# Tuning a nanobody against a Chryseobacterium lipocalin-like protein

The surface this nanobody covers is a patchwork of β-strands, loops and a bit of helix, where aromatic and aliphatic side chains lie among polar and charged ones. It belongs to our target, a lipocalin-like domain-containing protein from Chryseobacterium.

The target sequence: MLIINCNSQQKIGVVAKNNAESQNVIEYFLGNWKFVEKRYIDGDEKKIYPLQECMKKYIWQFQKENQQLFLTKNYFTGKNCSVKSSSGKITISIQGSSIFYTEADLKRKENFTKISKNSFSFNYRDILNGKVRQIEDIYERQ

The starting nanobody: EVQLVESGGGVVQPGGSLRLSCVASRIIIGDFDMAWYRQTPGNQRDWLATITSDGKTYYADSVKGRFTVSRDNAKNTVYLQMNSLRPEDTALYYCRDLIFNYWGQGTLVTVSS

Here is the predicted structure of the unmutated complex.
């Protein structure tokens, strides 16, 4: 016998579950995440794009202050990766599987996939080696 | 903050040449893949050329043989040499960092007789 599910208790349960999942996603991202690998699809194959050494020091730092969620991007460039730079603190929001923010008047949407408790990726299409490719940028918790 | 600033745009006749420059601040440009794009009103930004951190170059078919991307790391600058310019090359030209996804504000190129 099937139970027809059109009552308000099911809607309340779905909303409560979604709120718990949203809080879990926020808690998941808090802290520092190191960029470790860029992968792309070439035909049927996944390939690794070779990163320069300083690009492996690229860090996304997520912080929560006064109910606001912030991102700071940290980069290192130059000889021996000695030139440090930062995006400064950027206000962000996380909705579904995307991070939204504005940087230098550009609205950005970063589509992510959780790989494990200590790893996620950003997934997007962009120019790589002269062609538009599906790209996966992998980050690891520090 | 990281900034990219394009320059060298202007008005030229068909068949003419221009060299665009993109100067970076607060990052060492030689560590990055850098690209040139252009945009006409009402359209998306079109990729034109890339120079990778290890010096490889790639070009869109529309500009192969006419445009050359290059880099001078001592000046922290990427160039786009544009030869045999055509009226359809009229656009706002942008440089872009392909790794951290920063864009310049653009420089206008107008090709008209």
């Amino acid at each position: 016998m099937l139970i027809i599910n059109c009552n308000s208790q099911q809607k309340i349960g779905v909303v409560a579950k979604n709120n718990a999942e949203s809080q879990n996603v926020i808690e998941y991202f808090l802290g520092n995440w190191k960029f470790v690998e860029k992968r792309y699809i070439d035909g049927d194959e996944k390939k690794i794009y070779p990163l320069q050494e300083c690009m492996k020091k690229y860090i996304w730092q997520f912080q929560k202050e006064n109910q606001q969620l912030f991102l700071t991007k940290n980069y290192f460039t130059g000889k021996n990766c000695s030139v440090k730079s930062s995006s400064g603190k950027i206000t962000i929001s996380i909705q579904g599987s995307s991070i939204f923010y504005t940087e230098a008047d550009l609205k950005r949407k970063e589509n992510f996939t959780k790989i494990s408790k200590n790893s996620f990726s950003f997934n997007y299409r962009d120019i790589l080696n002269g062609k538009v490719r599906q790209i996966e940028d992998i980050y690891e918790r520090q | 903050e990281v900034q990219l600033v394009e320059s060298g745009g202007g008005v030229v006749q068909p068949g003419g040449s221009l060299r665009l420059s993109c100067v970076a601040s607060r990052i060492i440009i030689g560590d990055f893949d850098m690209a040139w794009y252009r945009q006409t009103p009402g359209n998306q930004r079109d990729w034109l050329a890339t120079i990778t951190s290890d010096g490889k170059t790639y070009y869109a078919d529309s500009v192969k043989g006419r445009f050359t991307v290059s880099r001078d790391n001592a000046k922290n600058t990427v160039y786009l040499q544009m030869n045999s310019l055509r009226p359809e090359d009229t656009a706002l030209y942008y440089c872009r960092d392909l790794i951290f996804n920063y864009w310049g504000q653009g420089t206008l190129v107008t090709v008209s007789s």

All structures here are computer models, and each effect comes from comparing predicted interfaces, with nothing measured at the bench. Residues are numbered sequentially along each chain, without an antibody numbering scheme. Every variant is built on the running best and judged against it.

## 1. D31S

Q: Is the D31S variant predicted to strengthen or weaken binding?

A: Neither; predicted binding stays about the same. In CDR1, D31 rests against target T77 and hydrogen bonds to the backbone of target G78. The shorter serine only grazes the target's Q52 and G78, so the aspartate's contacts seem dispensable. The starting design remains the running best.

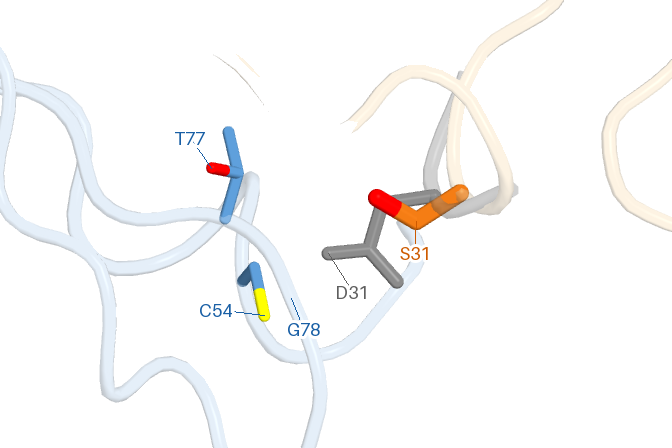
D31S beside target C54, T77 and G78, with the old side chain in gray, the new one in orange and target residues in blue. In every panel, a dashed line is a polar contact in that particular model; the discussion ignores those that don't recur across predictions.

## 2. F32H+T50V

Q: How is F32H+T50V expected to change binding?

A: It leaves predicted binding much as it is. CDR1 position 32 trades phenylalanine's contact with target T77 for histidine's with target M55. In CDR2, valine settles against target I127, which threonine hardly reached.

The whole nanobody also shifts. It gains contacts, including a hydrogen bond from its Y37 to target D126, while its R26, I27 and I28 give up contacts along the target's strands. Gains and losses may simply cancel, and neither change is kept.

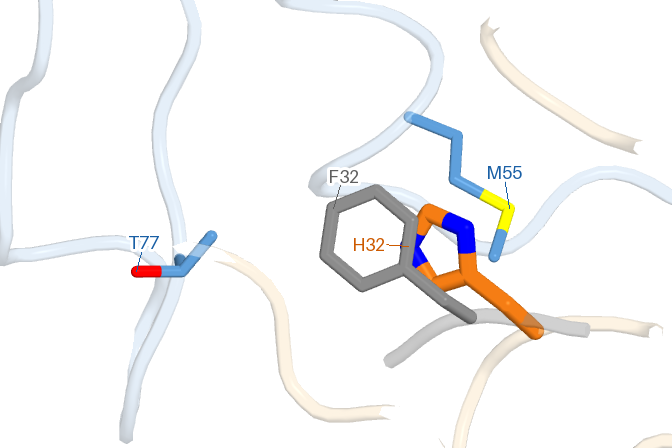
F32H with target M55 and T77.

## 3. Y58R

Q: Is Y58R predicted to be deleterious to binding?

A: Yes, severely. The nanobody's Y58, in CDR2, lies against the target loop at N129 and G130. With arginine there, the model cannot place the binder with confidence. Glycine leaves the loop's backbone exposed, which may suit a flat ring better than a flexible, charged chain. We keep the tyrosine.

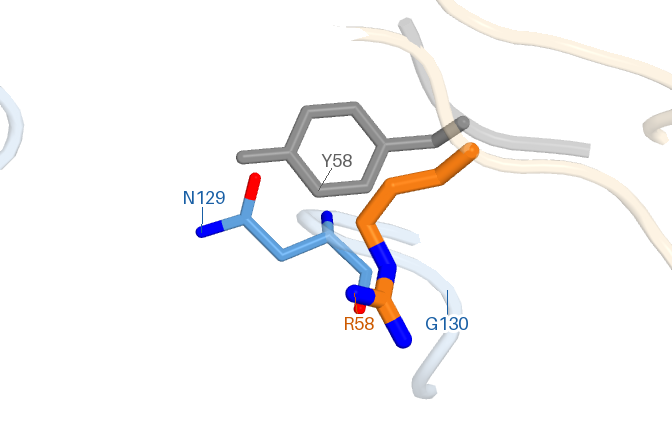
Y58R next to target N129 and G130.

## 4. Y58I

Q: Is binding lost with Y58I in the model?

A: Yes, predicted binding declines sharply, and no reliable arrangement of the complex emerges. Isoleucine is hydrophobic but branched, without the broad face that tyrosine presents to target N129 and G130. Greasiness alone seems insufficient here, and the change is dropped.

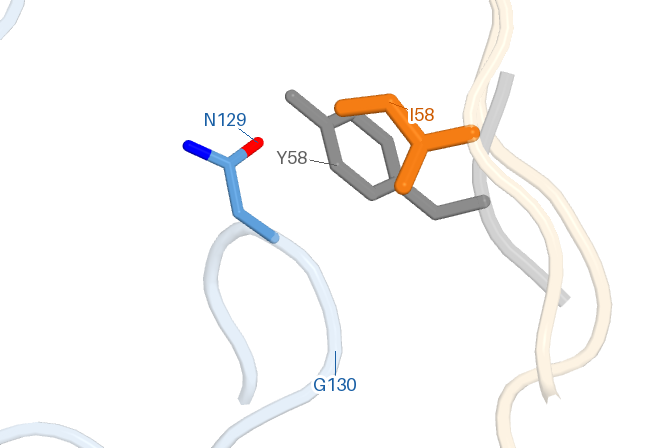
Y58I by the target loop residues N129 and G130.

## 5. F32Y+D33N

Q: Does F32Y+D33N make the modelled binder stickier?

A: No, it is predicted to be far less sticky, and its placement becomes uncertain. One change adds a hydroxyl to the CDR1 ring that touches target T77. The other removes the charge from D33, which hydrogen bonds to target Y49. Either could be responsible, and both are discarded.

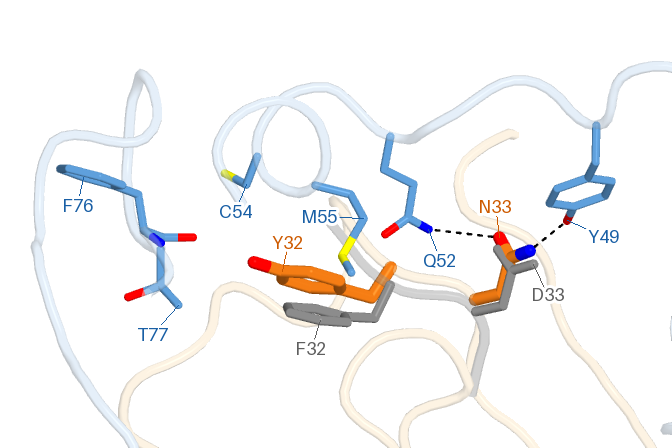
F32Y+D33N among target Y49, Q52, C54, M55, F76 and T77.

## 6. D33T

Q: Should we expect D33T to strengthen or weaken binding?

A: It is predicted to weaken it greatly, leaving no trustworthy binding geometry. A carboxylate is a good acceptor for the hydroxyl of target Y49, and the neutral, branched threonine probably cannot reproduce that bond. This makes D33N a plausible culprit in the previous variant, though it does not clear F32Y. D33 stays.

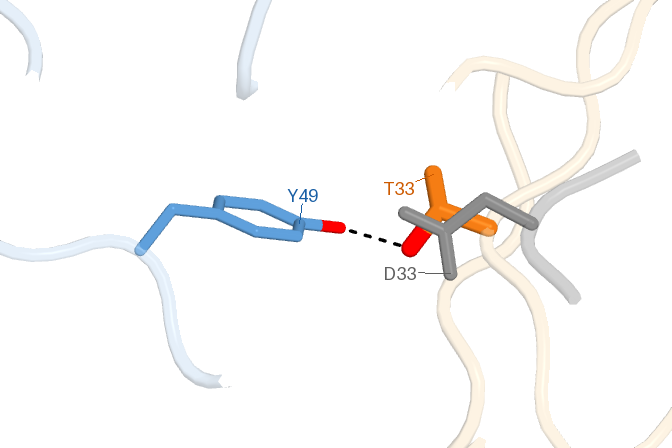
D33T opposite target Y49.

## 7. N101Y

Q: What does N101Y do to predicted binding?

A: It erodes predicted binding badly. In CDR3, N101 leans on target R108 and makes a backbone hydrogen bond with it. Tyrosine keeps that bond, adds hydrogen bonds to target K38 and Y124, and presses against Y124.

Elsewhere, however, the binder's Y102 lets go of target Y75, and its I27 leaves target T77. Fitting the large ring may pull the binder off those strand contacts, at a cost the new bonds do not repay. The change is rejected.

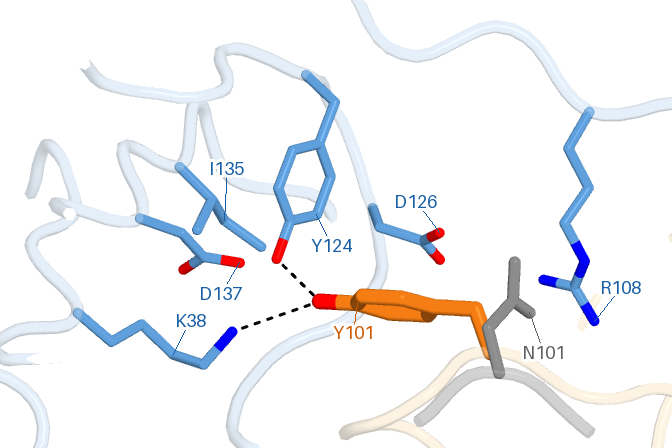
N101Y surrounded by target K38, R108, Y124, D126, I135 and D137.

## 8. I99V+F100W

Q: Does the model find I99V+F100W deleterious?

A: Yes, predicted binding is much poorer, with no dependable docking. In CDR3, I99 touches target M55, while F100 nestles against the target's own Y58 and Y75. Valine may fall short of the methionine, or tryptophan may crowd the tyrosines. This variant cannot separate the two, and neither goes forward.

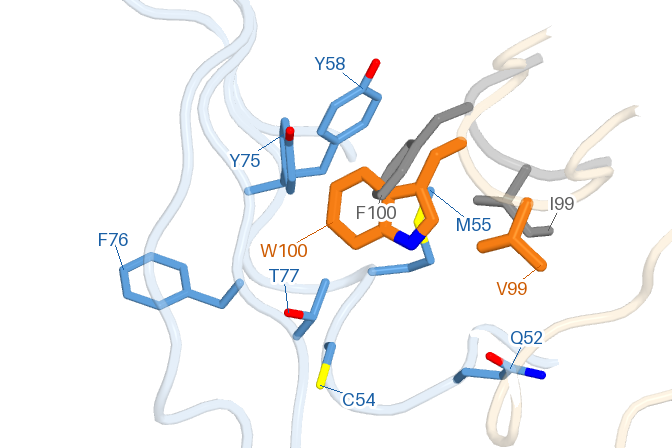
I99V+F100W near target Q52, C54, M55, Y58, Y75, F76 and T77.

## 9. S53H+Y58L

Q: Is binding expected to be lost with S53H+Y58L?

A: Yes, predicted binding falls steeply, and the model is unsure where the nanobody sits. S53 in CDR2 had been hydrogen bonding to target Q52. Leucine, like isoleucine earlier, takes the ring away from target N129 and G130. That could account for the result by itself, so we learn little about histidine. Both changes are set aside.

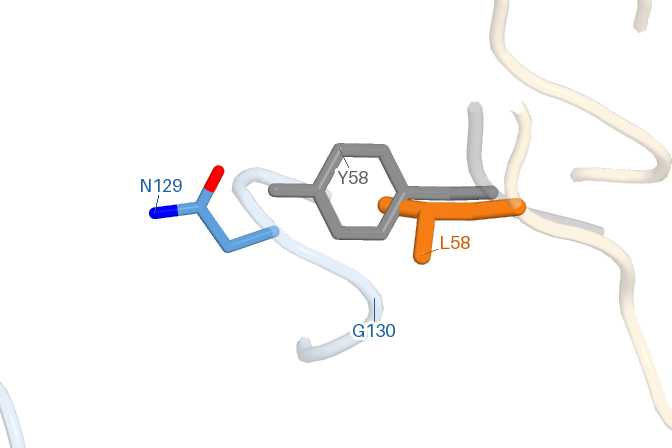
The Y58L change with target N129 and G130.

## 10. I27V+Y58D

Q: Is I27V+Y58D predicted to make the binder stickier?

A: No, far less sticky in the model, again without a convincing complex. Valine trims a CDR1 side chain that touches target T77, while aspartate puts a small, charged group where the ring covered target N129 and G130. Earlier results make Y58D the likelier cause, although I27V is never tested alone. The starting design still stands.

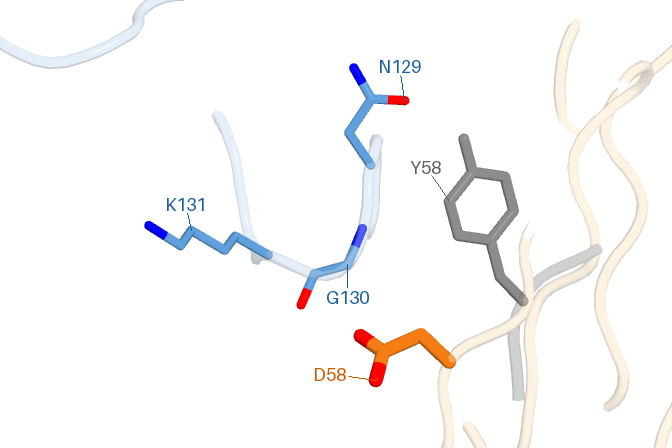
The Y58D change near target N129, G130 and K131.

## 11. D31R

Q: Is D31R predicted to strengthen or weaken binding?

A: It is predicted to weaken it considerably. Arginine abandons the aspartate's contacts with target T77 and G78 and engages target Q52, through packing and a backbone hydrogen bond. Meanwhile the binder's S53 loses its hold on Q52. Since serine is tolerated at position 31, the trouble probably comes from arginine's bulk or positive charge. It is not kept.

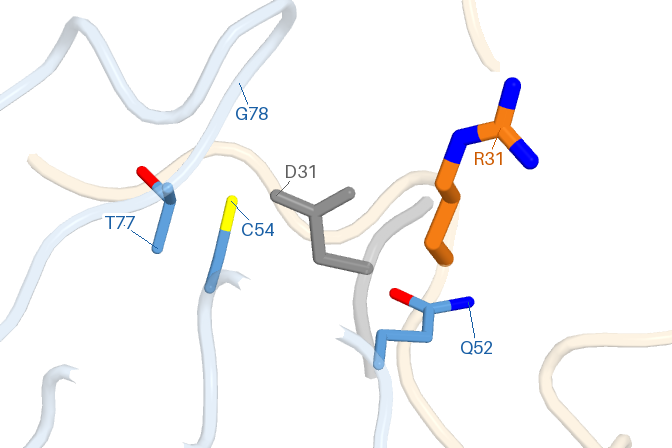
D31R alongside target Q52, C54, T77 and G78.

## 12. L98E

Q: How does L98E change binding in the model?

A: It erodes predicted binding heavily. L98 in CDR3 has no consistent contact with the target, but a glutamate there brings negative charge close to target D126. The binder's I28 also loses its backbone hydrogen bond to target T77. Repulsion is the likely explanation, a reminder that even an apparently idle position has neighbours. Leucine stays.

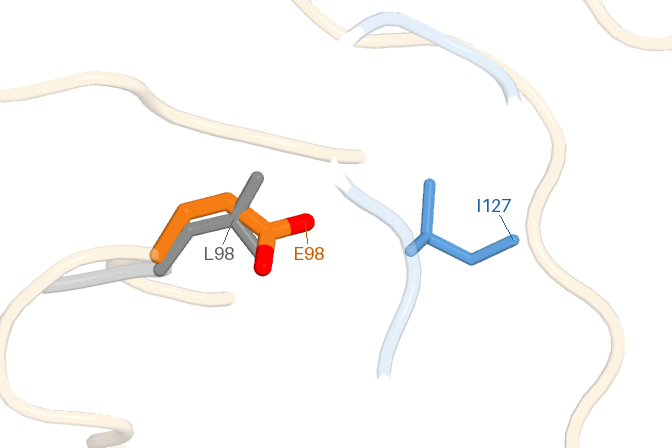
L98E near target I127.

## 13. S53Y+N101D

Q: Is S53Y+N101D expected to be deleterious to binding?

A: No; it is predicted to be advantageous. Where serine hydrogen bonded to target Q52, tyrosine lies against both Y49 and Q52 and hydrogen bonds to the backbone of target P50. Aspartate, nearly the same shape as asparagine, preserves the contacts with target R108 and adds a salt bridge to it.

Both changes make chemical sense, but this variant alone cannot divide the credit. The pair becomes the new running best.

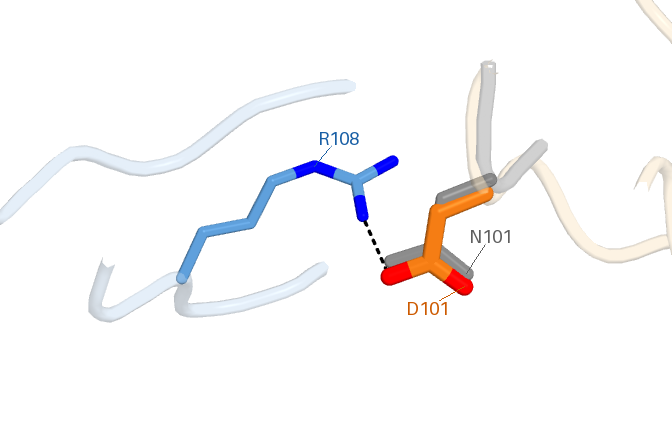
The N101D change facing target R108.

## 14. I99F

Q: Does the model show binding lost with I99F?

A: No, predicted binding improves. Isoleucine touched target M55, whereas phenylalanine also reaches the target's F35 and Y58. The neighbouring binder residue F100 gives up a contact with M55 that it had in the running best. The larger ring appears to fill this hydrophobic, aromatic patch more completely, and I99F joins S53Y+N101D in the running best.

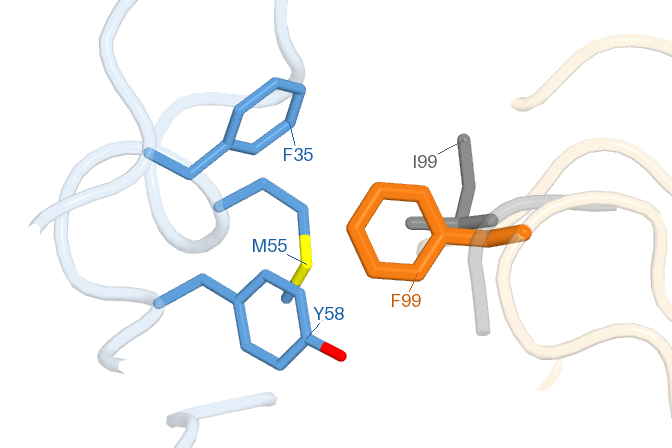
I99F with target F35, M55 and Y58.

## 15. D101N

Q: Does D101N make the binder stickier in the prediction?

A: No, predicted stickiness is about equal. Restoring asparagine removes the salt bridge and packing with target R108, but the backbone hydrogen bond survives, and the binder's E1 picks up a contact with target A104. The salt bridge thus seems to add little. That points to S53Y as the main source of the pair's earlier gain, though F99 is now present too. The running best keeps D101.

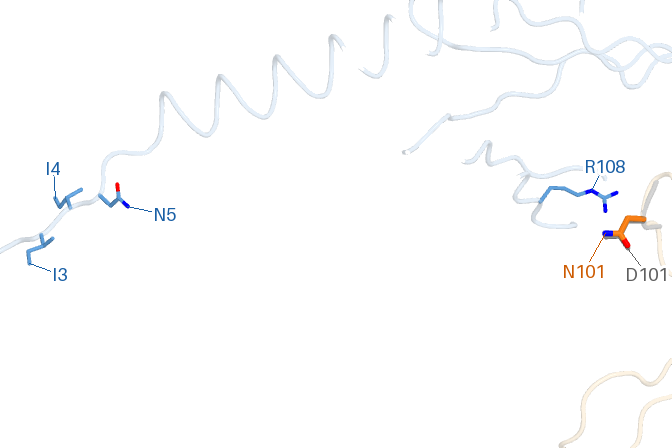
D101N with target I3, I4, N5 and R108.

## 16. R96L

Q: Would R96L be expected to strengthen or weaken binding?

A: It is predicted to weaken it dramatically. R96, at the base of CDR3, forms a salt bridge with target D126, and leucine finds no lasting contact to replace it. Unlike the bridge at position 101, this one appears important. Together with L98E, it suggests that the area around D126 favors positive charge on the binder. R96 is retained.

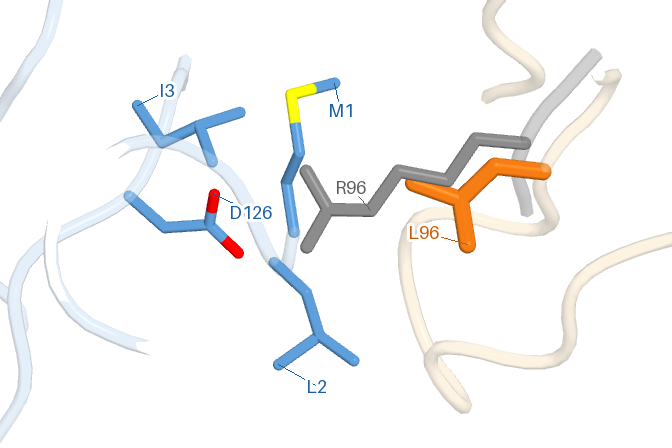
R96L with target M1, L2, I3 and D126.

## 17. Y58F

Q: What is the predicted effect of Y58F on binding?

A: It leaves predicted binding essentially as it is. Phenylalanine covers target N129 and G130 as tyrosine did, and the binder's E1 gains a contact with target A104. Given the poor results with non-aromatic replacements, the ring seems to matter and the hydroxyl to be optional. The running best is unchanged.

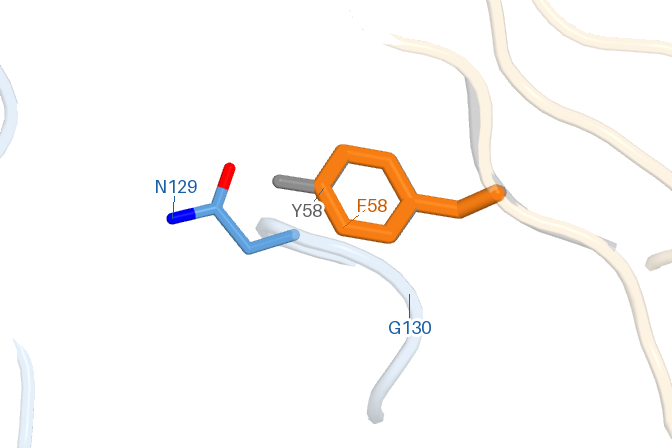
Y58F against target N129 and G130.

## What this target wants

The best design overall is S53Y+I99F+N101D. Its predicted binding is far better than the starting design's, and its interface is modelled with confidence.

The final sequence: EVQLVESGGGVVQPGGSLRLSCVASRIIIGDFDMAWYRQTPGNQRDWLATITYDGKTYYADSVKGRFTVSRDNAKNTVYLQMNSLRPEDTALYYCRDLFFDYWGQGTLVTVSS

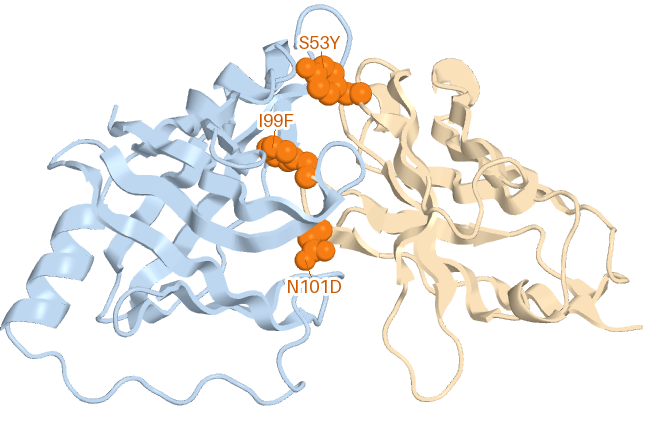
The whole final complex, with the target in pale blue, the binder in pale orange and the side chains changed by S53Y+I99F+N101D as orange spheres.

The predictions favor aromatic rings at several binder positions. Phenylalanine at 99 meets the target's F35, M55 and Y58, with the binder's F100 alongside on target Y58 and Y75. Tyrosine at 53 suits the target loop from Y49 to Q52, and either tyrosine or phenylalanine at 58 covers target N129 and G130.

They also favor keeping the binder's R96 opposite target D126 and its D33 opposite target Y49. Position 101, beside target R108, does about equally well with aspartate or asparagine, and position 31 with aspartate or serine.

The changes to avoid, according to these models, are removing the ring at 58, giving up R96 or D33, placing an acid at 98, and introducing a bulky arginine at 31 or tyrosine at 101.